# Substitutions in a minibinder against a MoaD family protein

The target was a MoaD family protein from Halorhabdus.

Target sequence: MDVSWKLFATLREAAGQAEVQVAVGTDGTVADALEELLEEYPTLETDALDGNELRAHISVVHNGVRIDEPLASDRELADGDELALLPPLSGG

Starting binder sequence: PLASIDEVKNIISKNLGPNGVTKVEFDSSTDEFILTLLSGSKIRVKQAVEKGEKPSRSLTITSKISDDTRETLEFQLKVIVKEVNSQ

All structures and effects on binding described here were computed, and none was measured.

## The second helix and the loop at position 19

In step 1, the starting binder served as the reference and received Thr72 to Ile, Gln76 to Leu and Lys82 to Asn, all in its second helix. Predicted affinity was about the same. Ile72 kept the threonine's contacts with target Pro87 and Leu89 and also reached Phe8, while Leu76 lay against target Leu86 as the glutamine had. Position 82 made no lasting contact in either form. Binder Asn19 lost a hydrogen bond to the target's Leu86 backbone, which may have offset the extra nonpolar contact.

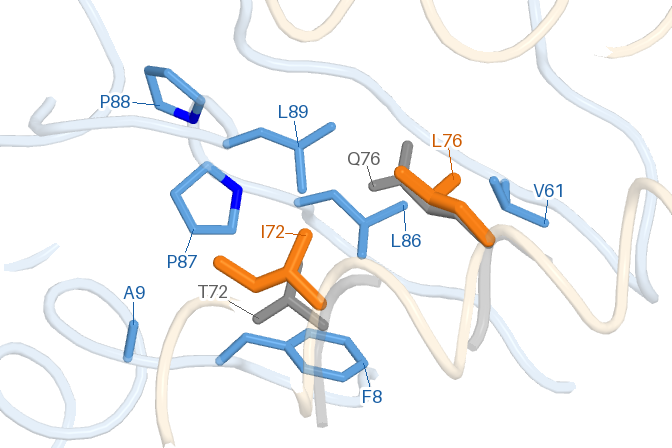
Thr72 to Ile and Gln76 to Leu near target Phe8, Leu86, Pro87 and Leu89, with old side chains in gray, new ones in orange and target residues in blue. The close-ups each come from a single predicted structure, whose polar contacts are dashed; the text counts only contacts that most of the models share.

Step 2, Leu73 to Ile in the same helix, left computed binding essentially unchanged. Both isomers rested on target Leu89. New hydrogen bonds from binder Asn15, Asn19 and Gln76 to target Arg66 brought no evident benefit, and the starting design remained the reference.

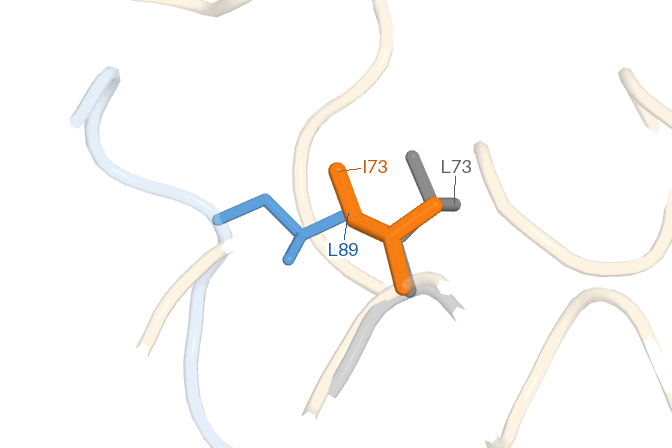
Leu73 to Ile beside target Leu89.

Step 3 changed the binder's loop residue Asn19 to Glu and was predicted to weaken binding. The asparagine had formed hydrogen bonds with target Ser59 and the backbone of His57, Leu86 and Pro87. Glutamate retained Ser59 and a main-chain bond to target Leu89 but lost the other three. An amide can donate hydrogen bonds to backbone carbonyls and a carboxylate cannot, which probably explains the loss.

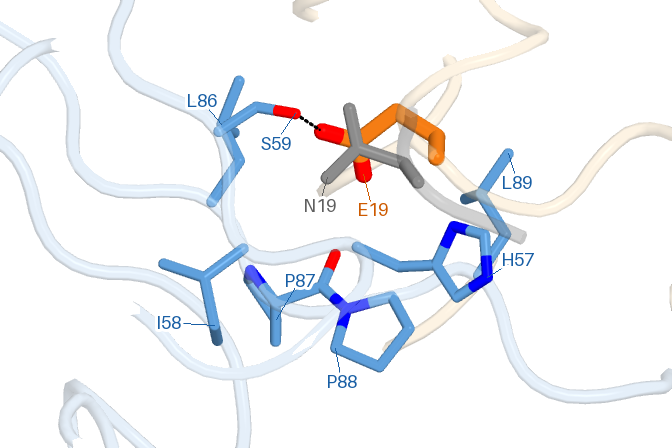
Asn19 to Glu among target His57, Ser59, Leu86, Pro87 and Leu89.

Glu71 to Lys, in step 4, made little difference to predicted affinity and was not retained. This helix position gave up its salt bridge to target Arg12 and most of its contact with target Phe8. Binder Asp68 still paired with Arg12, which may have made the charge reversal tolerable.

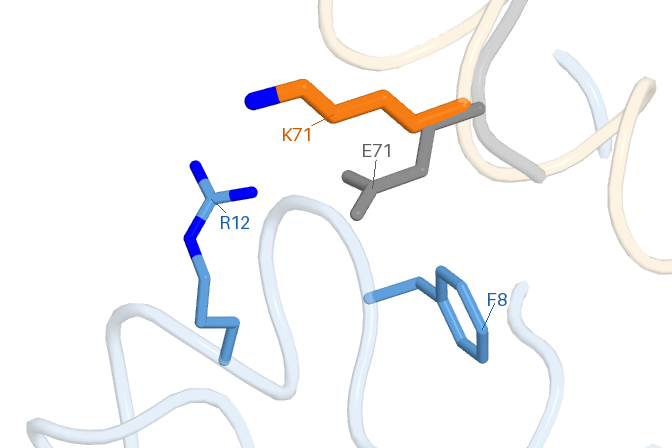
Glu71 to Lys near target Phe8 and Arg12.

Step 5 combined Glu71 to Asp, Phe75 to Leu and Gln76 to Arg, and computed binding went down sharply. The shorter Asp71 made no salt bridge with target Arg12. Leu75 kept the phenylalanine's contacts with target Phe8, Val61 and Leu86 but missed Ala84. Arg76 formed hydrogen bonds to target Ser59 and the Pro87 backbone, while binder Asn19 lost its bonds to Leu86 and Pro87. The arginine may have competed with the loop, although the three effects could not be separated here.

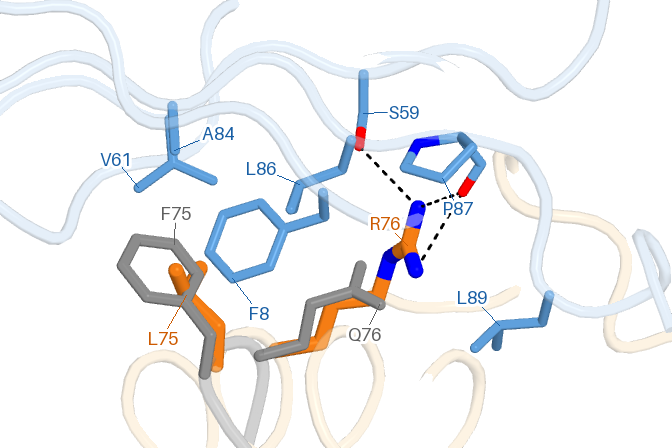
Phe75 to Leu and Gln76 to Arg near target Phe8, Ser59, Val61, Ala84, Leu86 and Pro87.

Step 6, Val79 to Ile further along the helix, was predicted to strengthen binding. Valine had touched only Gly64 of the target, whereas isoleucine also reached Val61. The added carbon probably extended the helix's coverage of this nonpolar patch. This design became the reference.

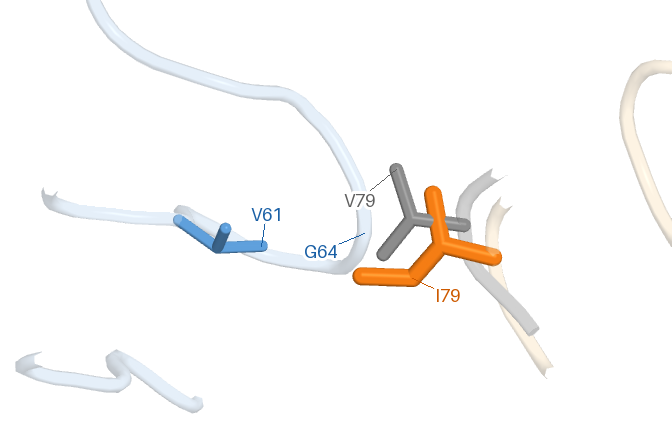
Val79 to Ile beside target Val61 and Gly64.

## Around the target's arginines and C-terminal tail

Step 7 introduced Asn15 to Gln in the first helix, Gly20 to Ala in the following loop and Leu37 to Ile in the second strand. The set was disfavored by the calculation. Ile37 still contacted target Leu89 and Ser90, but position 15 lost its main-chain hydrogen bond to target Arg66, with binder Lys14 forming one instead. Position 20 lost its faint contact with target His57, and binder Asn19 lost its bonds to His57 and Ser59. Replacing the flexible glycine may have distorted the loop, but that substitution was not tested alone.

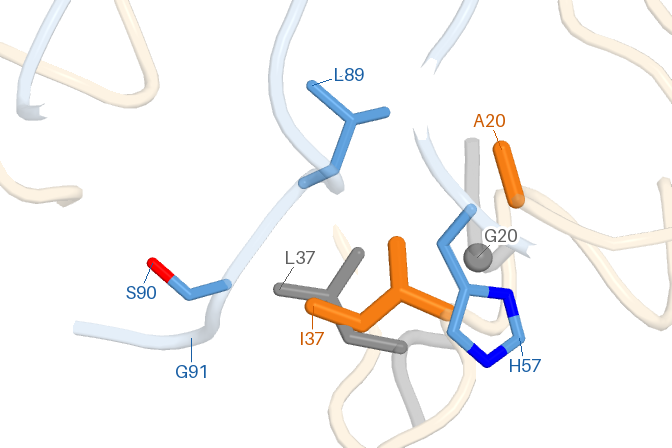
Leu37 to Ile and Gly20 to Ala near target His57, Leu89, Ser90 and Gly91.

Step 8 applied Asn15 to Gln by itself, and computed binding held about level. The main-chain bond to target Arg66 again gave way to a glancing contact. This suggested that the penalty in step 7 involved the other two substitutions. The reference was unchanged.

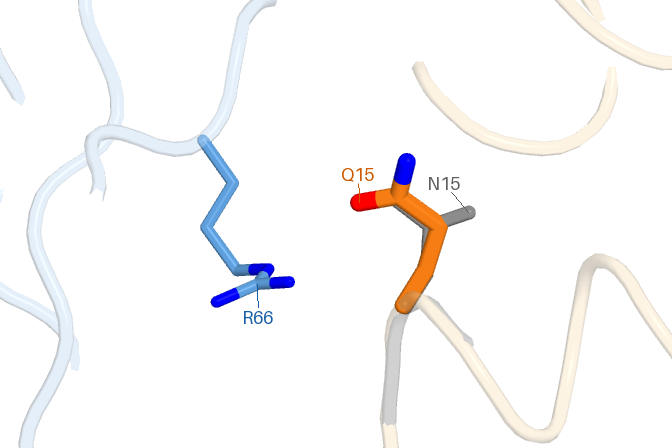
Asn15 to Gln beside target Arg66.

In step 9, Asp68 to Pro, Thr69 to Ser and Glu71 to Asp in the second helix were together neutral in the calculation. Pro68 stayed against target Ala9 but shed both the salt bridge to Arg12 and the close approach to the like-charged Glu13. Asp71 maintained a bridge to target Arg12, and Ser69 gained hydrogen bonds to target Ser90. Gains and losses may have balanced, and none of the three was carried forward.

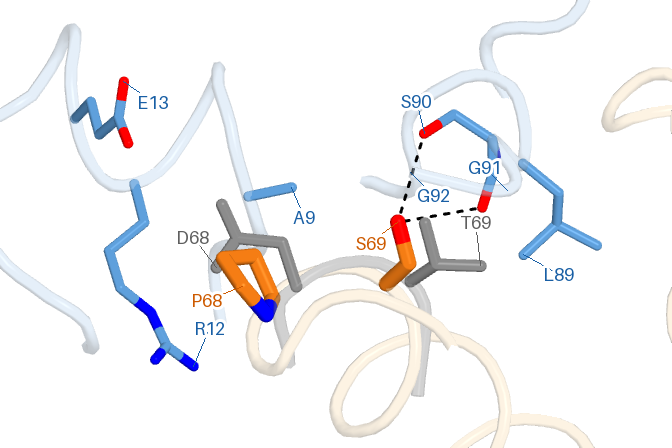
Thr69 to Ser and Asp68 to Pro near target Ala9, Arg12, Glu13 and Ser90.

With Asn19 to His in step 10, predicted affinity was lower. Histidine lay against target Ser59, Leu86 and Leu89 and kept the hydrogen bonds to Ser59 and Leu89. Those to target Arg66 and the backbone of His57, Leu86 and Pro87 disappeared. Although the ring is polar, it apparently could not reproduce the geometry of the smaller amide.

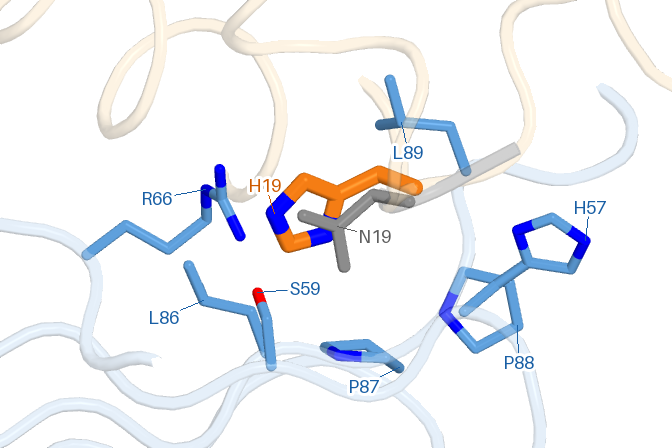
Asn19 to His among target His57, Ser59, Arg66, Leu86, Pro87 and Leu89.

Step 11 combined two loop substitutions, Val21 to Met and Ser39 to Asp, with Asp68 to Ala. Computed binding went up. Met21 had no persistent target contact, whereas Asp39 gained a hydrogen bond to the backbone of target Gly91. Ala68 still touched target Ala9 and gave up the Arg12 salt bridge, but it also removed a negative charge near target Glu13. A new hold on the tail and reduced repulsion could both have contributed, despite binder Thr72 losing contact with target Pro87 and Leu89. No substitution was isolated, and all three entered the reference.

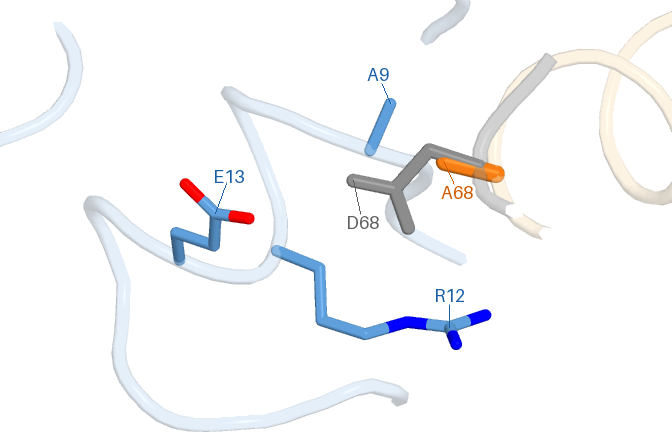
Asp68 to Ala near target Ala9, Arg12 and Glu13.

The step 12 variant, carrying Asn19 to Ser, Leu37 to Asp and Phe75 to Trp, was expected to be a weaker binder. The short Ser19 lost the bonds to the backbone of target His57 and Pro87. Asp37 exchanged packing against target Leu89 and Ser90 for a hydrogen bond to Gly91, while binder Asp39 lost its own bond there. Trp75 kept the phenylalanine's partners and added target Lys6. The losses at positions 19 and 37 were plausible causes, though a cost from the larger ring could not be excluded.

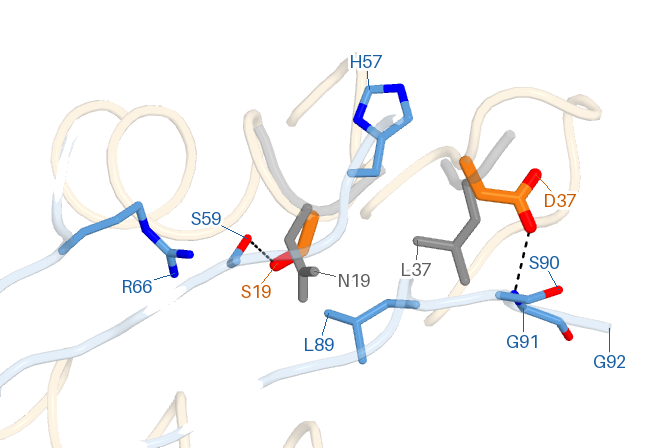
Asn19 to Ser and Leu37 to Asp near target His57, Ser59, Leu89, Ser90 and Gly91.

Asn19 to Leu, in step 13, was predicted to weaken binding. Leucine, similar in shape to asparagine, settled against target Ser59, Leu86 and Leu89 and kept the main-chain bond to Leu89. Its side chain could form no hydrogen bonds to target His57, Ser59 or Pro87, and nonpolar contact seemed a poor replacement.

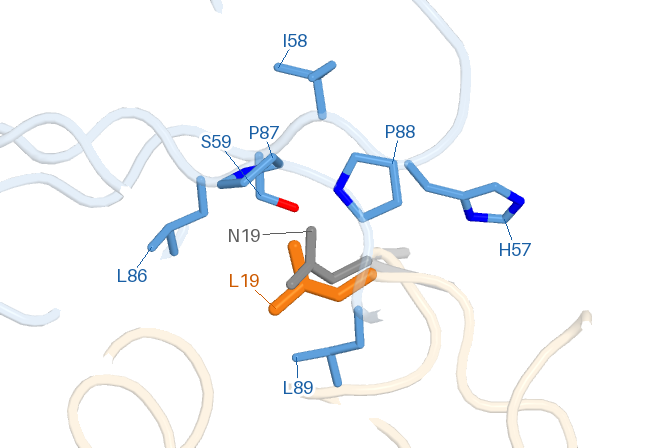
Asn19 to Leu among target His57, Ser59, Leu86, Pro87 and Leu89.

Step 14 changed Glu71 to Tyr, and predicted affinity was much lower. Tyrosine kept contact with target Phe8 but lost the Arg12 salt bridge, and binder Phe75 lost contact with target Val61. Lysine had broken the same bridge without penalty in step 4, when binder Asp68 was still present. With alanine at position 68, Glu71 had probably become important as the only acidic partner of Arg12. The bulk of tyrosine may also have mattered.

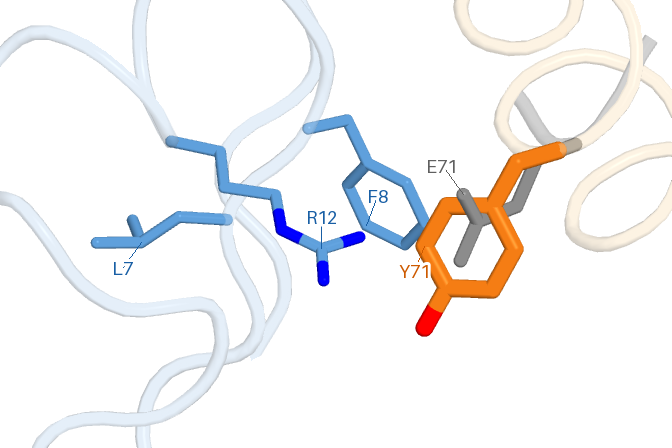
Glu71 to Tyr near target Leu7, Phe8 and Arg12.

Step 15, Gln76 to Arg alone, was strongly disfavored by the calculation. Arginine still lay on target Leu86 but brought its positive charge close to target Arg66, and binder Asn19 lost its packing against target Ser59. Repulsion and crowding of the loop were likely contributors. This substitution may also have accounted for much of the decline in step 5, although its contacts differed there.

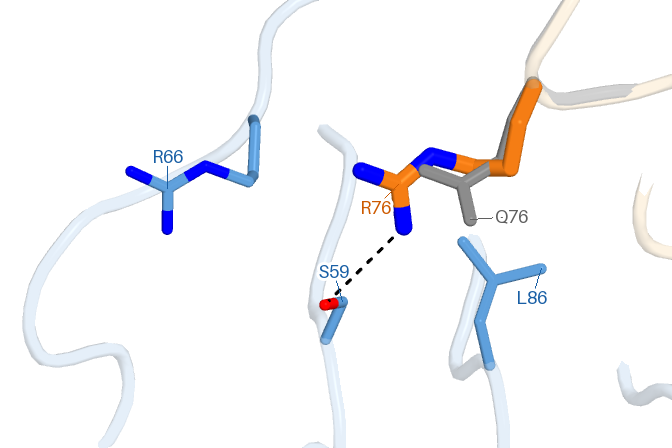
Gln76 to Arg near target Ser59, Arg66 and Leu86.

## The first helix, adjoining loops and second strand

Step 16 applied Asn15 to Gln to the current reference, and predicted affinity was higher. Asparagine had only grazed target Arg66, whereas the longer glutamine packed against it, and binder Leu73 lost contact with target Leu89. The same substitution had been neutral in step 8, where it cost a hydrogen bond and made little contact, so its value appeared to depend on the surrounding sequence. Gln15 was carried forward.

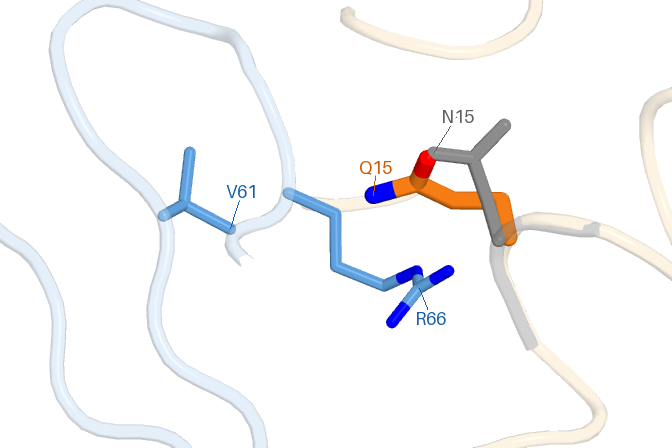
Asn15 to Gln near target Val61 and Arg66.

In step 17, Gln15 to Met was joined by Pro18 to Asp and Leu38 to Ile in the loops, and computed binding went down. Met15 and Ile38 preserved contacts with target Arg66 and His57, respectively. Asp18 added a salt bridge to target Arg66 but approached the target's own Asp68. Binder Asn19 and Ile79 also lost packing against target Leu89 and Val61, respectively. Charge repulsion or the loss of proline's rigidity may have outweighed the new bridge.

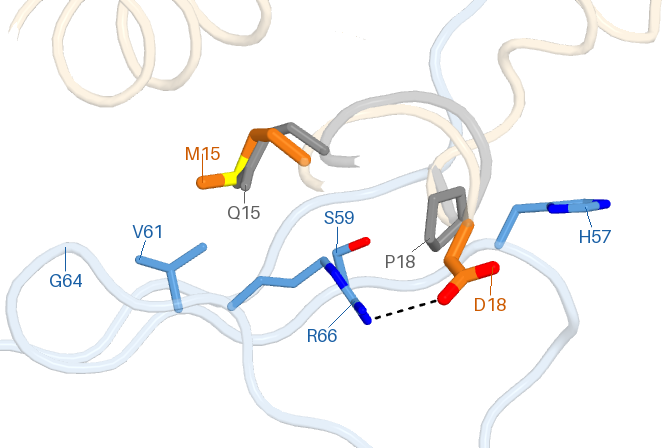
Pro18 to Asp and Gln15 to Met near target His57, Val61 and Arg66.

Step 18, Leu37 to Ala, gave a design expected to be a weaker binder. Alanine still touched target Leu89 and Ser90, but binder Leu16 and Asn19 no longer packed against Leu89, and binder Asp39 lost its bond to target Gly91. The full leucine side chain probably helped to seat the target's tail against these neighbors.

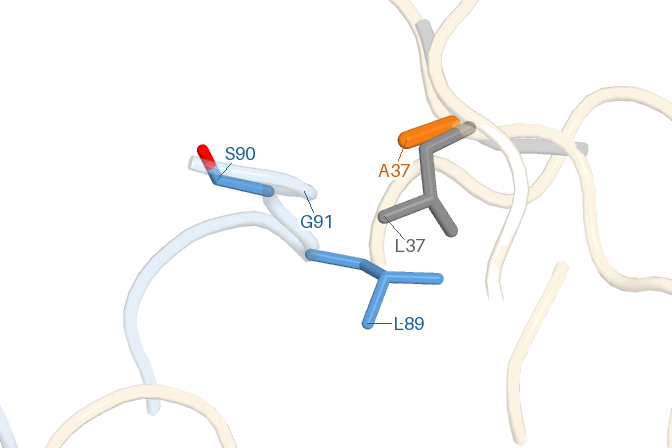
Leu37 to Ala beside target Leu89, Ser90 and Gly91.

## The interface as a whole

The best design was the reference from step 16, which carried Asn15 to Gln, Val21 to Met, Ser39 to Asp, Asp68 to Ala and Val79 to Ile. Its predicted affinity was far higher than that of the starting binder, and its interface was modelled with confidence.

Final binder sequence: PLASIDEVKNIISKQLGPNGMTKVEFDSSTDEFILTLLDGSKIRVKQAVEKGEKPSRSLTITSKISDATRETLEFQLKIIVKEVNSQ

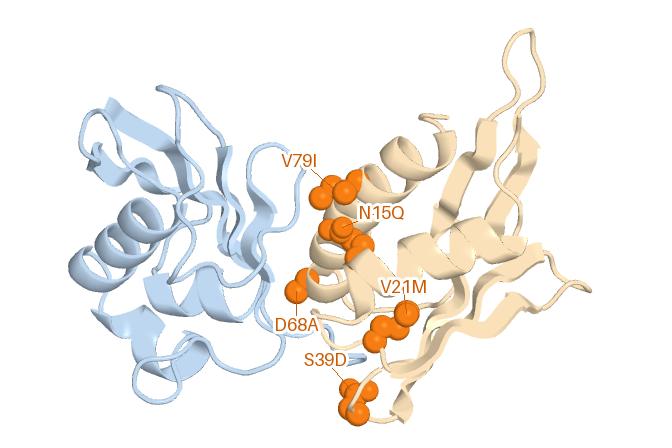
The final complex, with the target in pale blue, the binder in pale orange and side chains that differ from the start as orange spheres.

The predictions favored a binder that held the target's C-terminal tail and covered the neighboring nonpolar patch. Asparagine was preferred at binder position 19, where it bonded to the target backbone. Glu, His and Leu were each disfavored there, as was a combination containing Ser. Leu37 appeared to supply necessary hydrophobic bulk against target Leu89 and Ser90, with binder Asp39, Ser41 and Thr69 adding hydrogen bonds along the tail.

On the second helix, the favored design placed aromatic Phe75 over target Phe8, Val61, Ala84 and Leu86, with Ile79 extending the cover toward Gly64. It paired an acid at position 71 with target Arg12 and kept a small neutral residue at position 68, near target Glu13. Beside target Arg66, it used uncharged Gln15 and Pro18. The calculations argued against arginine at binder position 76, a small side chain at position 37, and exchanging the sole acidic partner of target Arg12 for tyrosine.